Minibinder variants against a Bradyrhizobium NAD(P)H-flavin oxidoreductase

The target is an NAD(P)H-flavin oxidoreductase with an FMN-binding domain, from an unclassified Bradyrhizobium; the sequence used may cover only one domain. The site is a largely nonpolar patch of beta strands bordered by loops and helical segments.

Target sequence: MSVITVGRGDEITGMTVSSLSSLSVDPPSVIVSLNRNASSWPILQRERVFGANLLAADQIDVAERFAGKGGLKGAERFAGAEWRRHVTGVPLLAGALAALDCEVEEIIERHSHGIVIGRVVHVEVAPQAAALAYWHGGYVPVDREDDLARLAALSVPDPRLPPKR

Starting binder, a helical protein of 85 residues: SKAMRKIRLQASRQIVFIVMIAALFADNQGDGETLQRIKSVMGAMLAAYFGDPSLYKEIMKQSDVKEIEKIINELFDEEEAEIDS

Modelled complex:
């Protein structure tokens, strides 16, 4: 699960997505599919920068807020976590497994969605000790993938997945 | 179930590859300290996911990020084939 963040000033928002992928080419780049009806879309189109925040297992509350839990909108979604601005000015999530500062290279609009290709211009990653503690406590190869399934169940209910607790 | 295992595998693969993109960026910038931190994260993730501590050492000894990409692809391709069998 990832959170796409947009906006450089006070008008910030973001959305939880499951569509973030690497685009394994040089230069380093990512690809993400976003719903064009989301409040993030017009800001992304105007500013042509975004943050790609790969959530740590202990950041499920961030995923929930950016999926709209509690009716939270816009800047309200950022409360309760620490955010830092770097090259693009878009908020990047502190403590994320990886937080990528991206410039839009191309947008391809199809149906209800836009395919966004972003070139990476800055990265922040979890500290080694925190990353090792996170994985040691949060991911066992067979038993701990349910964190991703739980995040997916919050965003798009799947009757094959257990309900969120 | 087979479907649940494939969903988990694909999600884990996506996470590892996003972290690898961060490694590619750090390598391109000549930022060796950041690159080593990212490799440590990737090595820990792979060792935990596959239950094989030797993967941490294998990732840390690679000086070429493209070789790391090859190792990751081989690991996940083999695991996917196991699920399908």
């Amino acid at each position: 699960m990832s959170v796409i963040t947009v906006g450089r000033g006070d008008e910030i928002t973001g959305m939880t997505v499951s569509s973030l992928s690497s685009l394994s080419v040089d230069p380093p780049s990512v690809i993400v599919s976003l719903n064009r009806n989301a409040s993030s879309w017009p800001i992304l189109q105007r500013e042509r920068v975004f943050g790609a925040n790969l959530l740590a297992a202990d950041q499920i509350d961030v995923a929930e807020r950016f999926a709209g839990k509690g009716g939270l909108k816009g800047a309200e979604r950022f409360a309760g976590a620490e955010w830092r601005r770097h090259v693009t000015g878009v908020p990047l999530l502190a403590g994320a497994l990886a937080a990528l500062d991206c410039e839009v290279e191309e947008i391809i609009e199809r149906h209800s969605h836009g395919i966004v290709i972003g070139r990476v211009v800055h990265v922040e990653v979890a500290p080694q000790a925190a990353a090792l503690a996170y994985w040691h406590g949060g991911y066992v190869p067979v038993d701990r993938e349910d964190d991703l399934a739980r995040l997916a169940a919050l965003s798009v209910p799947d009757p094959r997945l257990p309900p969120k607790r | 179930s087979k479907a649940m295992r494939k969903i988990r595998l694909q999600a884990s693969r996506q996470i590892v590859f996003i972290v690898m993109i961060a490694a590619l960026f750090a390598d391109n910038q000549g930022d060796g300290e950041t690159l080593q931190r990212i490799k440590s994260v990737m090595g820990a993730m792979l060792a935990a996911y596959f239950g094989d501590p030797s993967l941490y050492k294998e990732i840390m000894k690679q000086s070429d990020v493209k070789e790391i990409e090859k190792i990751i692809n081989e690991l996940f391709d083999e695991e996917e084939a196991e699920i399908d069998s």

At the start, binder helix 1 lays Ile15, Ile18, Ile21, Ala22 and Phe25 across the site, while Ile38 and Val41 of helix 2 meet target Val125 and Ala131, respectively. All structures and effects on binding are computational judgments drawn from a predicted interface, not measurements. Each design adds a mutation to the baseline, the best sequence so far, and is compared with it.

1. S12W replaces a serine in binder helix 1 that has no consistent partner on the target. Predicted affinity is essentially unchanged, so the start remains the baseline. The binder repositions, with Trp12 against target Trp135 and its Gln14 hydrogen bonding to target Ser21 and the Leu20 backbone. The contacts do not explain why these additions bring no gain.

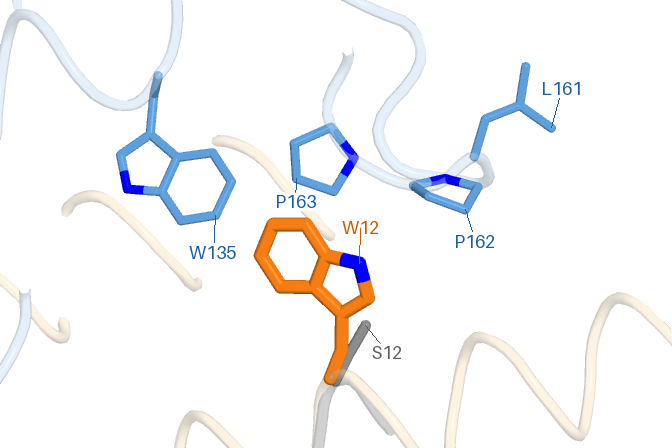
S12W near target Trp135, Leu161, Pro162 and Pro163, with the old binder overlaid on the new pose, the old side chain gray, the new one orange and target residues blue. Dashes in these pictures mark polar contacts in a single prediction; some don't hold up in repeat predictions, and the text doesn't count them.

2. R8D reverses the charge of a helix 1 arginine that only grazes target Val142. The design scores level with the baseline and is not kept. Asp8 has no lasting contact, although in the altered pose binder Val16 and Tyr49 reach target Trp135, and binder Ala44 reaches target Gln128. Position 8 is probably too peripheral for its charge to matter.

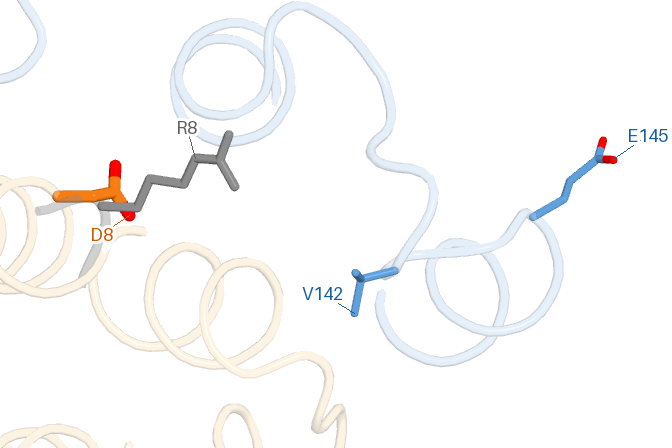
R8D with target Val142 and Glu145.

3. F50V shrinks a helix 2 phenylalanine that does not reliably engage the target. The mutation is expected neither to help nor to hurt, and is left out. Val50 is equally uninvolved, which likely accounts for the result. Hydrogen bonds from binder Gln14 to target Ser21 and the Leu20 backbone appear here too, again without benefit.

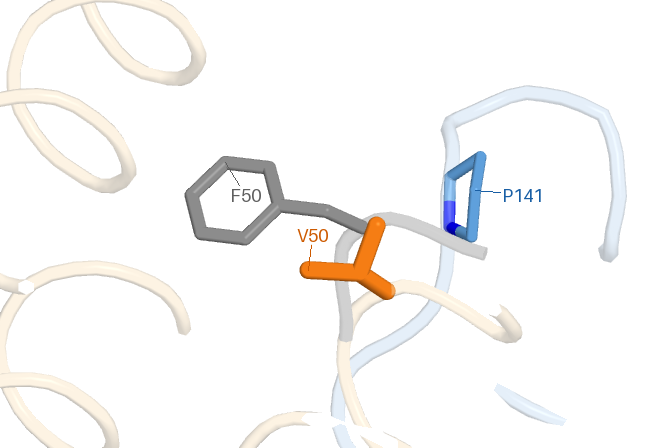
F50V with target Pro141.

4. I18V trims a methyl group from a helix 1 isoleucine resting on target Leu20 and Leu54. Predicted affinity holds steady, and the baseline keeps Ile18. Val18 retains both partners and adds target Ser21, while binder Ser12 moves against target Trp135. A slightly smaller branched side chain appears to cover this nonpolar patch equally well.

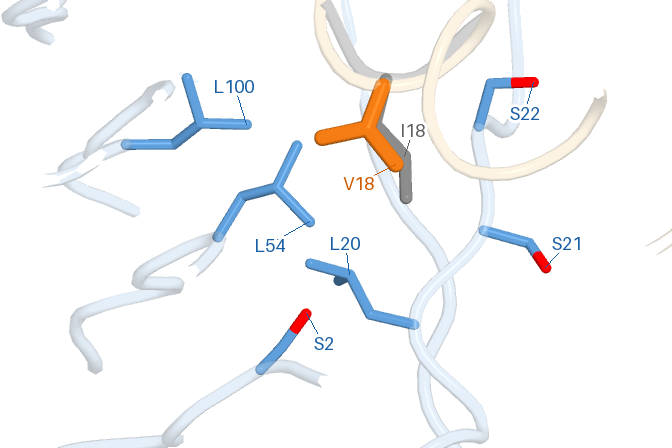
I18V among target Leu20, Ser21, Ser22 and Leu54.

5. Y49N puts a small amide in place of a helix 2 tyrosine that brushes target Pro141. The complex is predicted to be about as stable as before, and the baseline stands. Asn49 only skims target Trp135 and Pro159, and binder Glu69 comes to lie against target Val25. The tyrosine ring seems to contribute little.

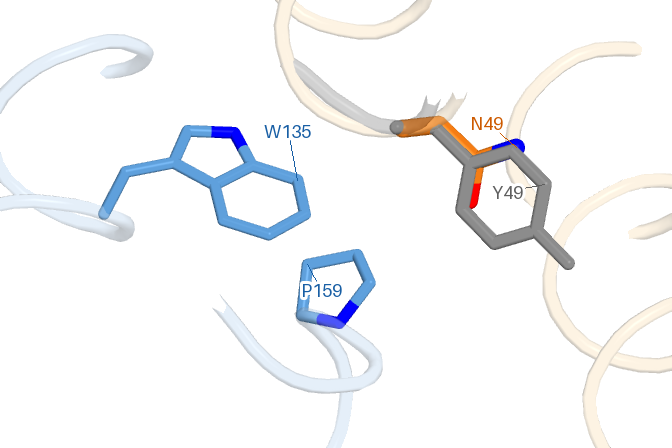
Y49N near target Trp135 and Pro159, with the old binder overlaid on the new pose.

6. S40Q lengthens a helix 2 serine that lightly contacts target Gln128. The design scores on a par with the baseline and is set aside. Gln40 finds no regular partner, while binder Gln14 hydrogen bonds to target Ser21 and the Leu20 backbone. Giving up so faint a contact at position 40 presumably costs little.

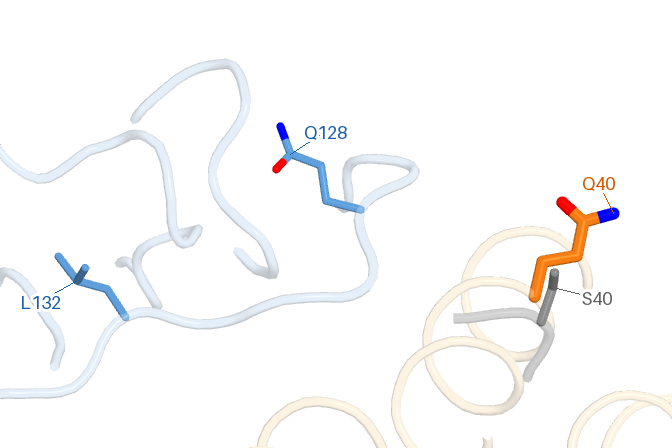
S40Q with target Gln128 and Leu132.

7. Y49F removes the hydroxyl from binder Tyr49, the helix 2 residue at the edge of target Pro141. No real change in binding is predicted, so tyrosine stays. Phe49 and binder Ser12 both settle against target Trp135, and binder Ile15 and Ala44 gain target Tyr134 and Gln128, respectively. With tyrosine, asparagine and phenylalanine faring alike, position 49 looks permissive.

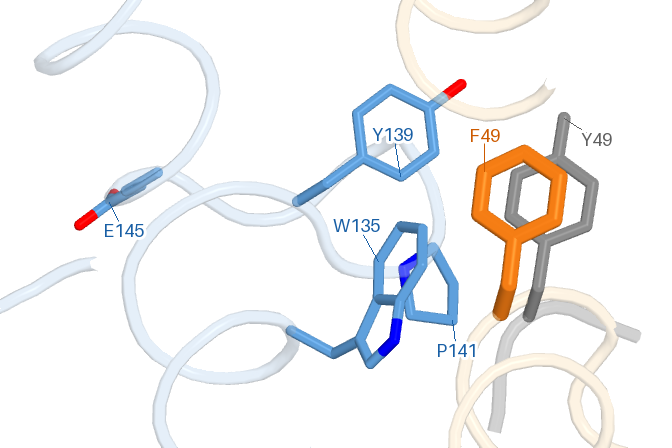
Y49F with target Trp135, Tyr139, Pro141 and Glu145.

8. M45W introduces a bulky ring in helix 2, where methionine makes no persistent target contact. Predicted affinity is about the same, and the mutation is not carried forward. Trp45 leans on target Trp135. As at positions 12 and 49, bringing an aromatic ring to that tryptophan seems insufficient to improve this interface.

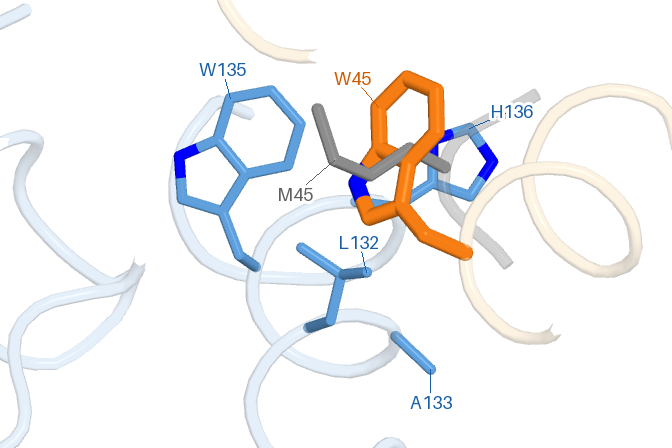
M45W with target Leu132, Ala133, Trp135 and His136.

9. L24Q swaps a helix 1 leucine, in marginal contact with target Pro28, for a polar amide. The mutation is predicted to boost binding greatly, and this design becomes the baseline. Gln24 lies along Val25, Asp26 and Pro28 of a target loop. As the binder resettles, its Phe17 and Met20 gain target Val25, and its Ile21 gains target Ser24. An amide plausibly suits a loop bearing an acidic side chain and polar backbone better than leucine does, letting more of helix 1 fit against the target.

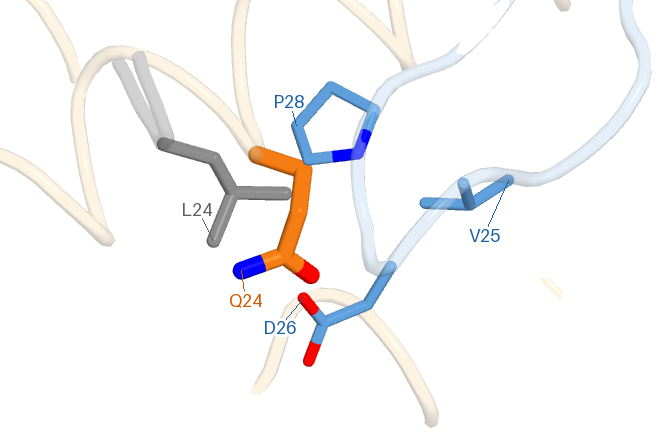
L24Q with target Val25, Asp26 and Pro28.

10. S40T adds a methyl group to binder Ser40, which in this baseline hydrogen bonds to target Gln128 through both backbone and side chain. The design scores about even with the baseline, and serine is retained. Thr40 keeps no dependable contact in the adjusted pose. Those hydrogen bonds may therefore be worth little, perhaps because water can replace them.

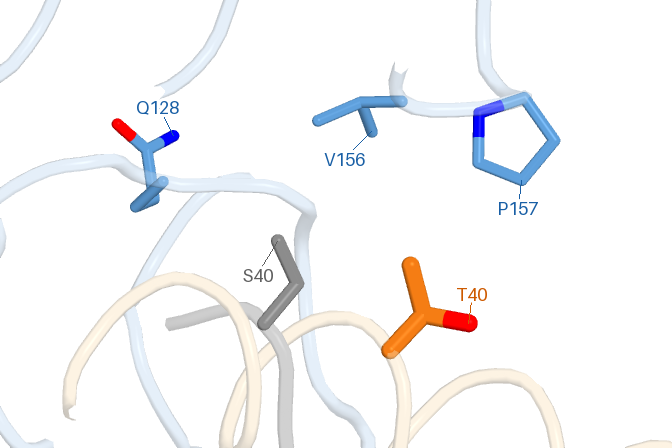
S40T with target Gln128, Val156 and Pro157.

11. V41A cuts back a helix 2 valine that now sits against target Gln128. The expected effect is neutral, and the baseline is unchanged. Ala41 just reaches target Ala129, and binder Asn28 loses a hydrogen bond to target Asp26. Neither that bond nor the valine contact appears essential in this background.

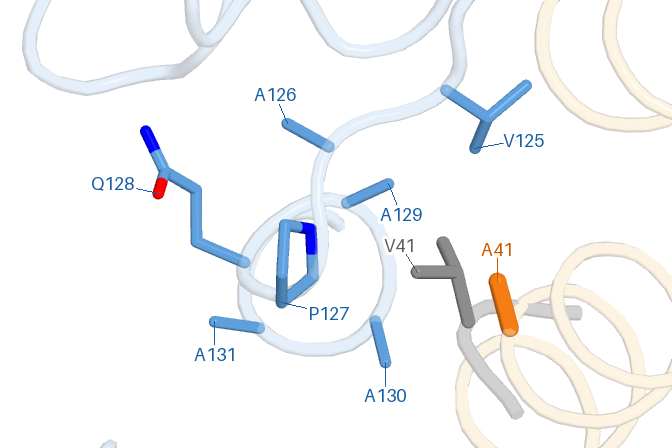
V41A beside the target stretch from Val125 to Ala131.

12. Y56H places a smaller, more polar ring in helix 3, where tyrosine makes glancing contact with target Gln128. Predicted affinity hardly moves, so Tyr56 stays. His56 meets the same glutamine just as lightly, and exchanging one marginal contact for another probably explains the tie.

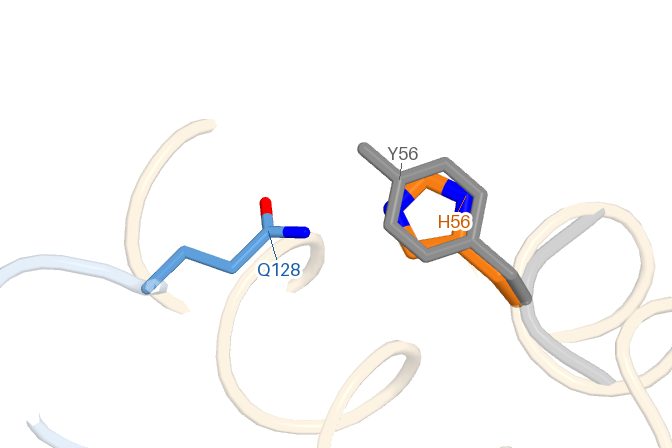
Y56H near target Gln128, with the old binder overlaid on the new pose.

13. I15E puts a negative charge in helix 1, replacing an isoleucine that contacts target Leu54 and Trp135. The mutation is predicted to stabilize the complex and joins L24Q in the baseline. Glu15 still rests on Leu54 and also hydrogen bonds to the backbone of target Met1. In the new pose, binder Val41 and Met45 reach target Leu97 and binder Ala47 reaches target Trp135, while binder Phe17 leaves target Ser22. Glutamate may fit because its methylene groups preserve nonpolar contact while its tip accepts a hydrogen bond. The reseating of helix 2 could also contribute.

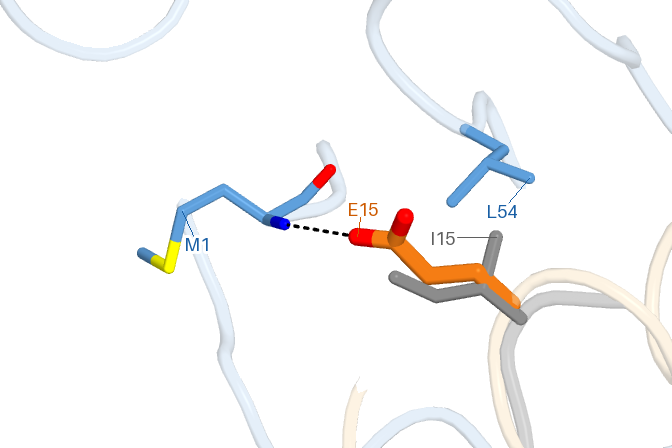
I15E near target Met1 and Leu54, with the old binder overlaid on the new pose.

14. S40D puts a negative charge in helix 2, replacing the serine now nestled against target Gln128. Predicted affinity decreases, and the mutation is dropped. Asp40 makes only faint contact with target Gln128 and Ala131, and binder Tyr56 parts from target Leu132. Glutamine and threonine give up the Gln128 contact without penalty, though in earlier baselines, so that loss alone is an unlikely cause. The cost may come from partly shielding a charge from water, or from aspartate's low preference for helices.

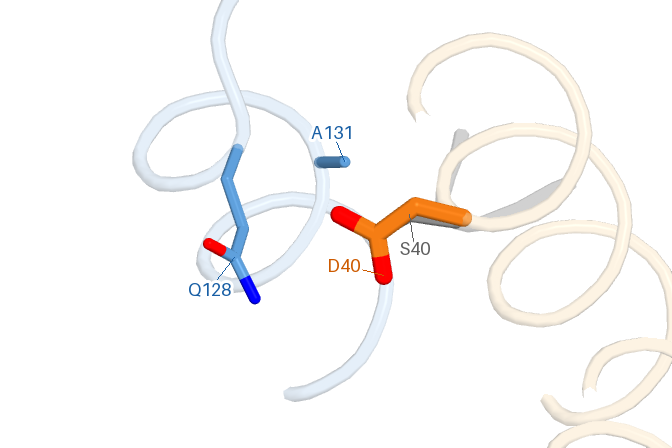
S40D with target Gln128 and Ala131.

15. A48M extends a helix 2 alanine at the fringe of target Trp135. The design scores much like the baseline, which keeps alanine. Met48 lies against target Tyr134 and Trp135. There seems to be room for a longer, flexible side chain, but added bulk on this aromatic patch again brings no predicted advantage.

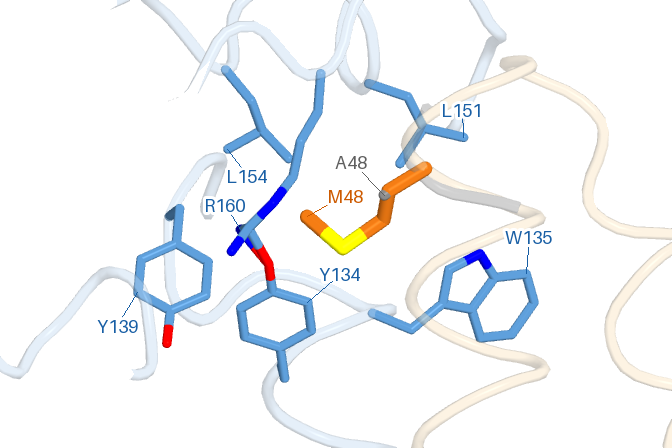
A48M with target Tyr134, Trp135 and Tyr139.

16. I38A reduces a helix 2 isoleucine, seated on target Val125, to a methyl side chain. Predicted affinity increases, and the mutation is kept. Ala38 still contacts Val125, now joined by binder Thr34. Binder Gln14 hydrogen bonds to the backbone and side chain of target Ser22, while binder Glu69 loses target Val25. The smaller residue probably lets helix 2 sit more snugly on the strand, with helix 1 adjusting in turn; alanine's strong helix preference may also help.

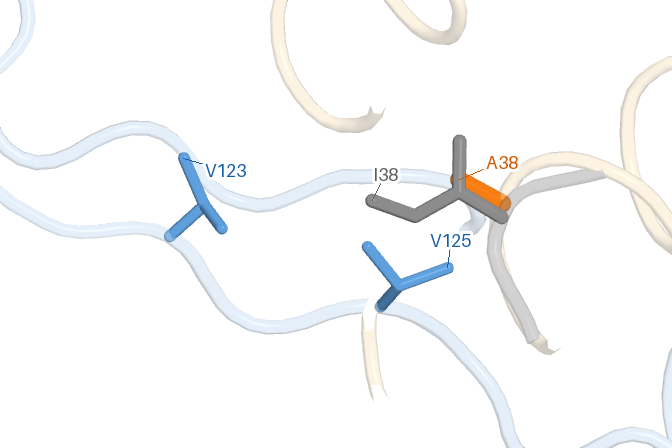
I38A with target Val123 and Val125.

The best design overall is I15E+L24Q+I38A. It scores far above the start, and its interface is predicted with confidence.

Final sequence: SKAMRKIRLQASRQEVFIVMIAAQFADNQGDGETLQRAKSVMGAMLAAYFGDPSLYKEIMKQSDVKEIEKIINELFDEEEAEIDS

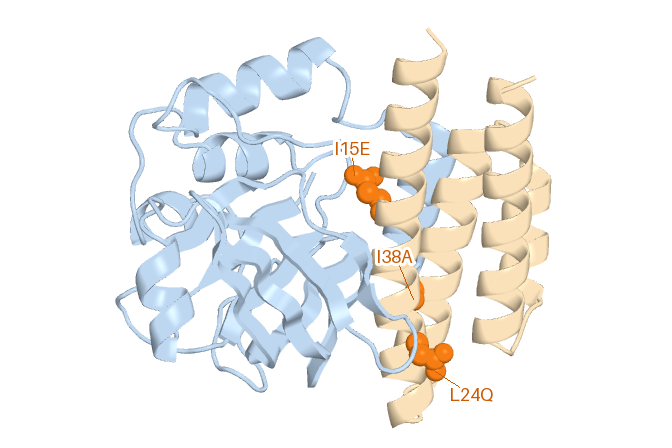
The whole final complex, with the target pale blue, the binder pale orange and the side chains of I15E+L24Q+I38A as orange spheres.

Against this target, the predictions favor a nonpolar face on helix 1 with polar residues at its margins. Binder Ile18, where valine also serves, covers target Leu20, Ser21 and Leu54. Binder Phe17, Met20 and Ile21 gather around target Val25, Ala22 meets target Val123, and Phe25 spans target Pro28 and Val120 to Val123. Apart from position 18, these roles rest on modelled contacts alone. At the margins, the largest predicted gain comes from binder Gln24 beside target Val25 and Asp26. Glutamate is preferred to isoleucine at position 15, where it reaches the target's Met1 backbone, and binder Gln14 supplies hydrogen bonds to target Ser22.

On helix 2, the predictions favor a small residue at position 38, which shares target Val125 with binder Thr34 and Arg37; the arginine also hydrogen bonds to that valine's backbone. The binder's nonpolar Val41 and Met45 cover target Leu97, and its Ala44 and Ala47, with Pro53 and Tyr56 of helix 3, surround target Trp135. Larger side chains placed against that tryptophan offer no predicted gain, and since every mutation here moves the pose, new contacts alone are a poor guide. The choices to avoid, as far as these predictions go, are leucine at binder position 24, isoleucine at 15 and 38, and aspartate at 40, where a neutral polar residue is the safer option.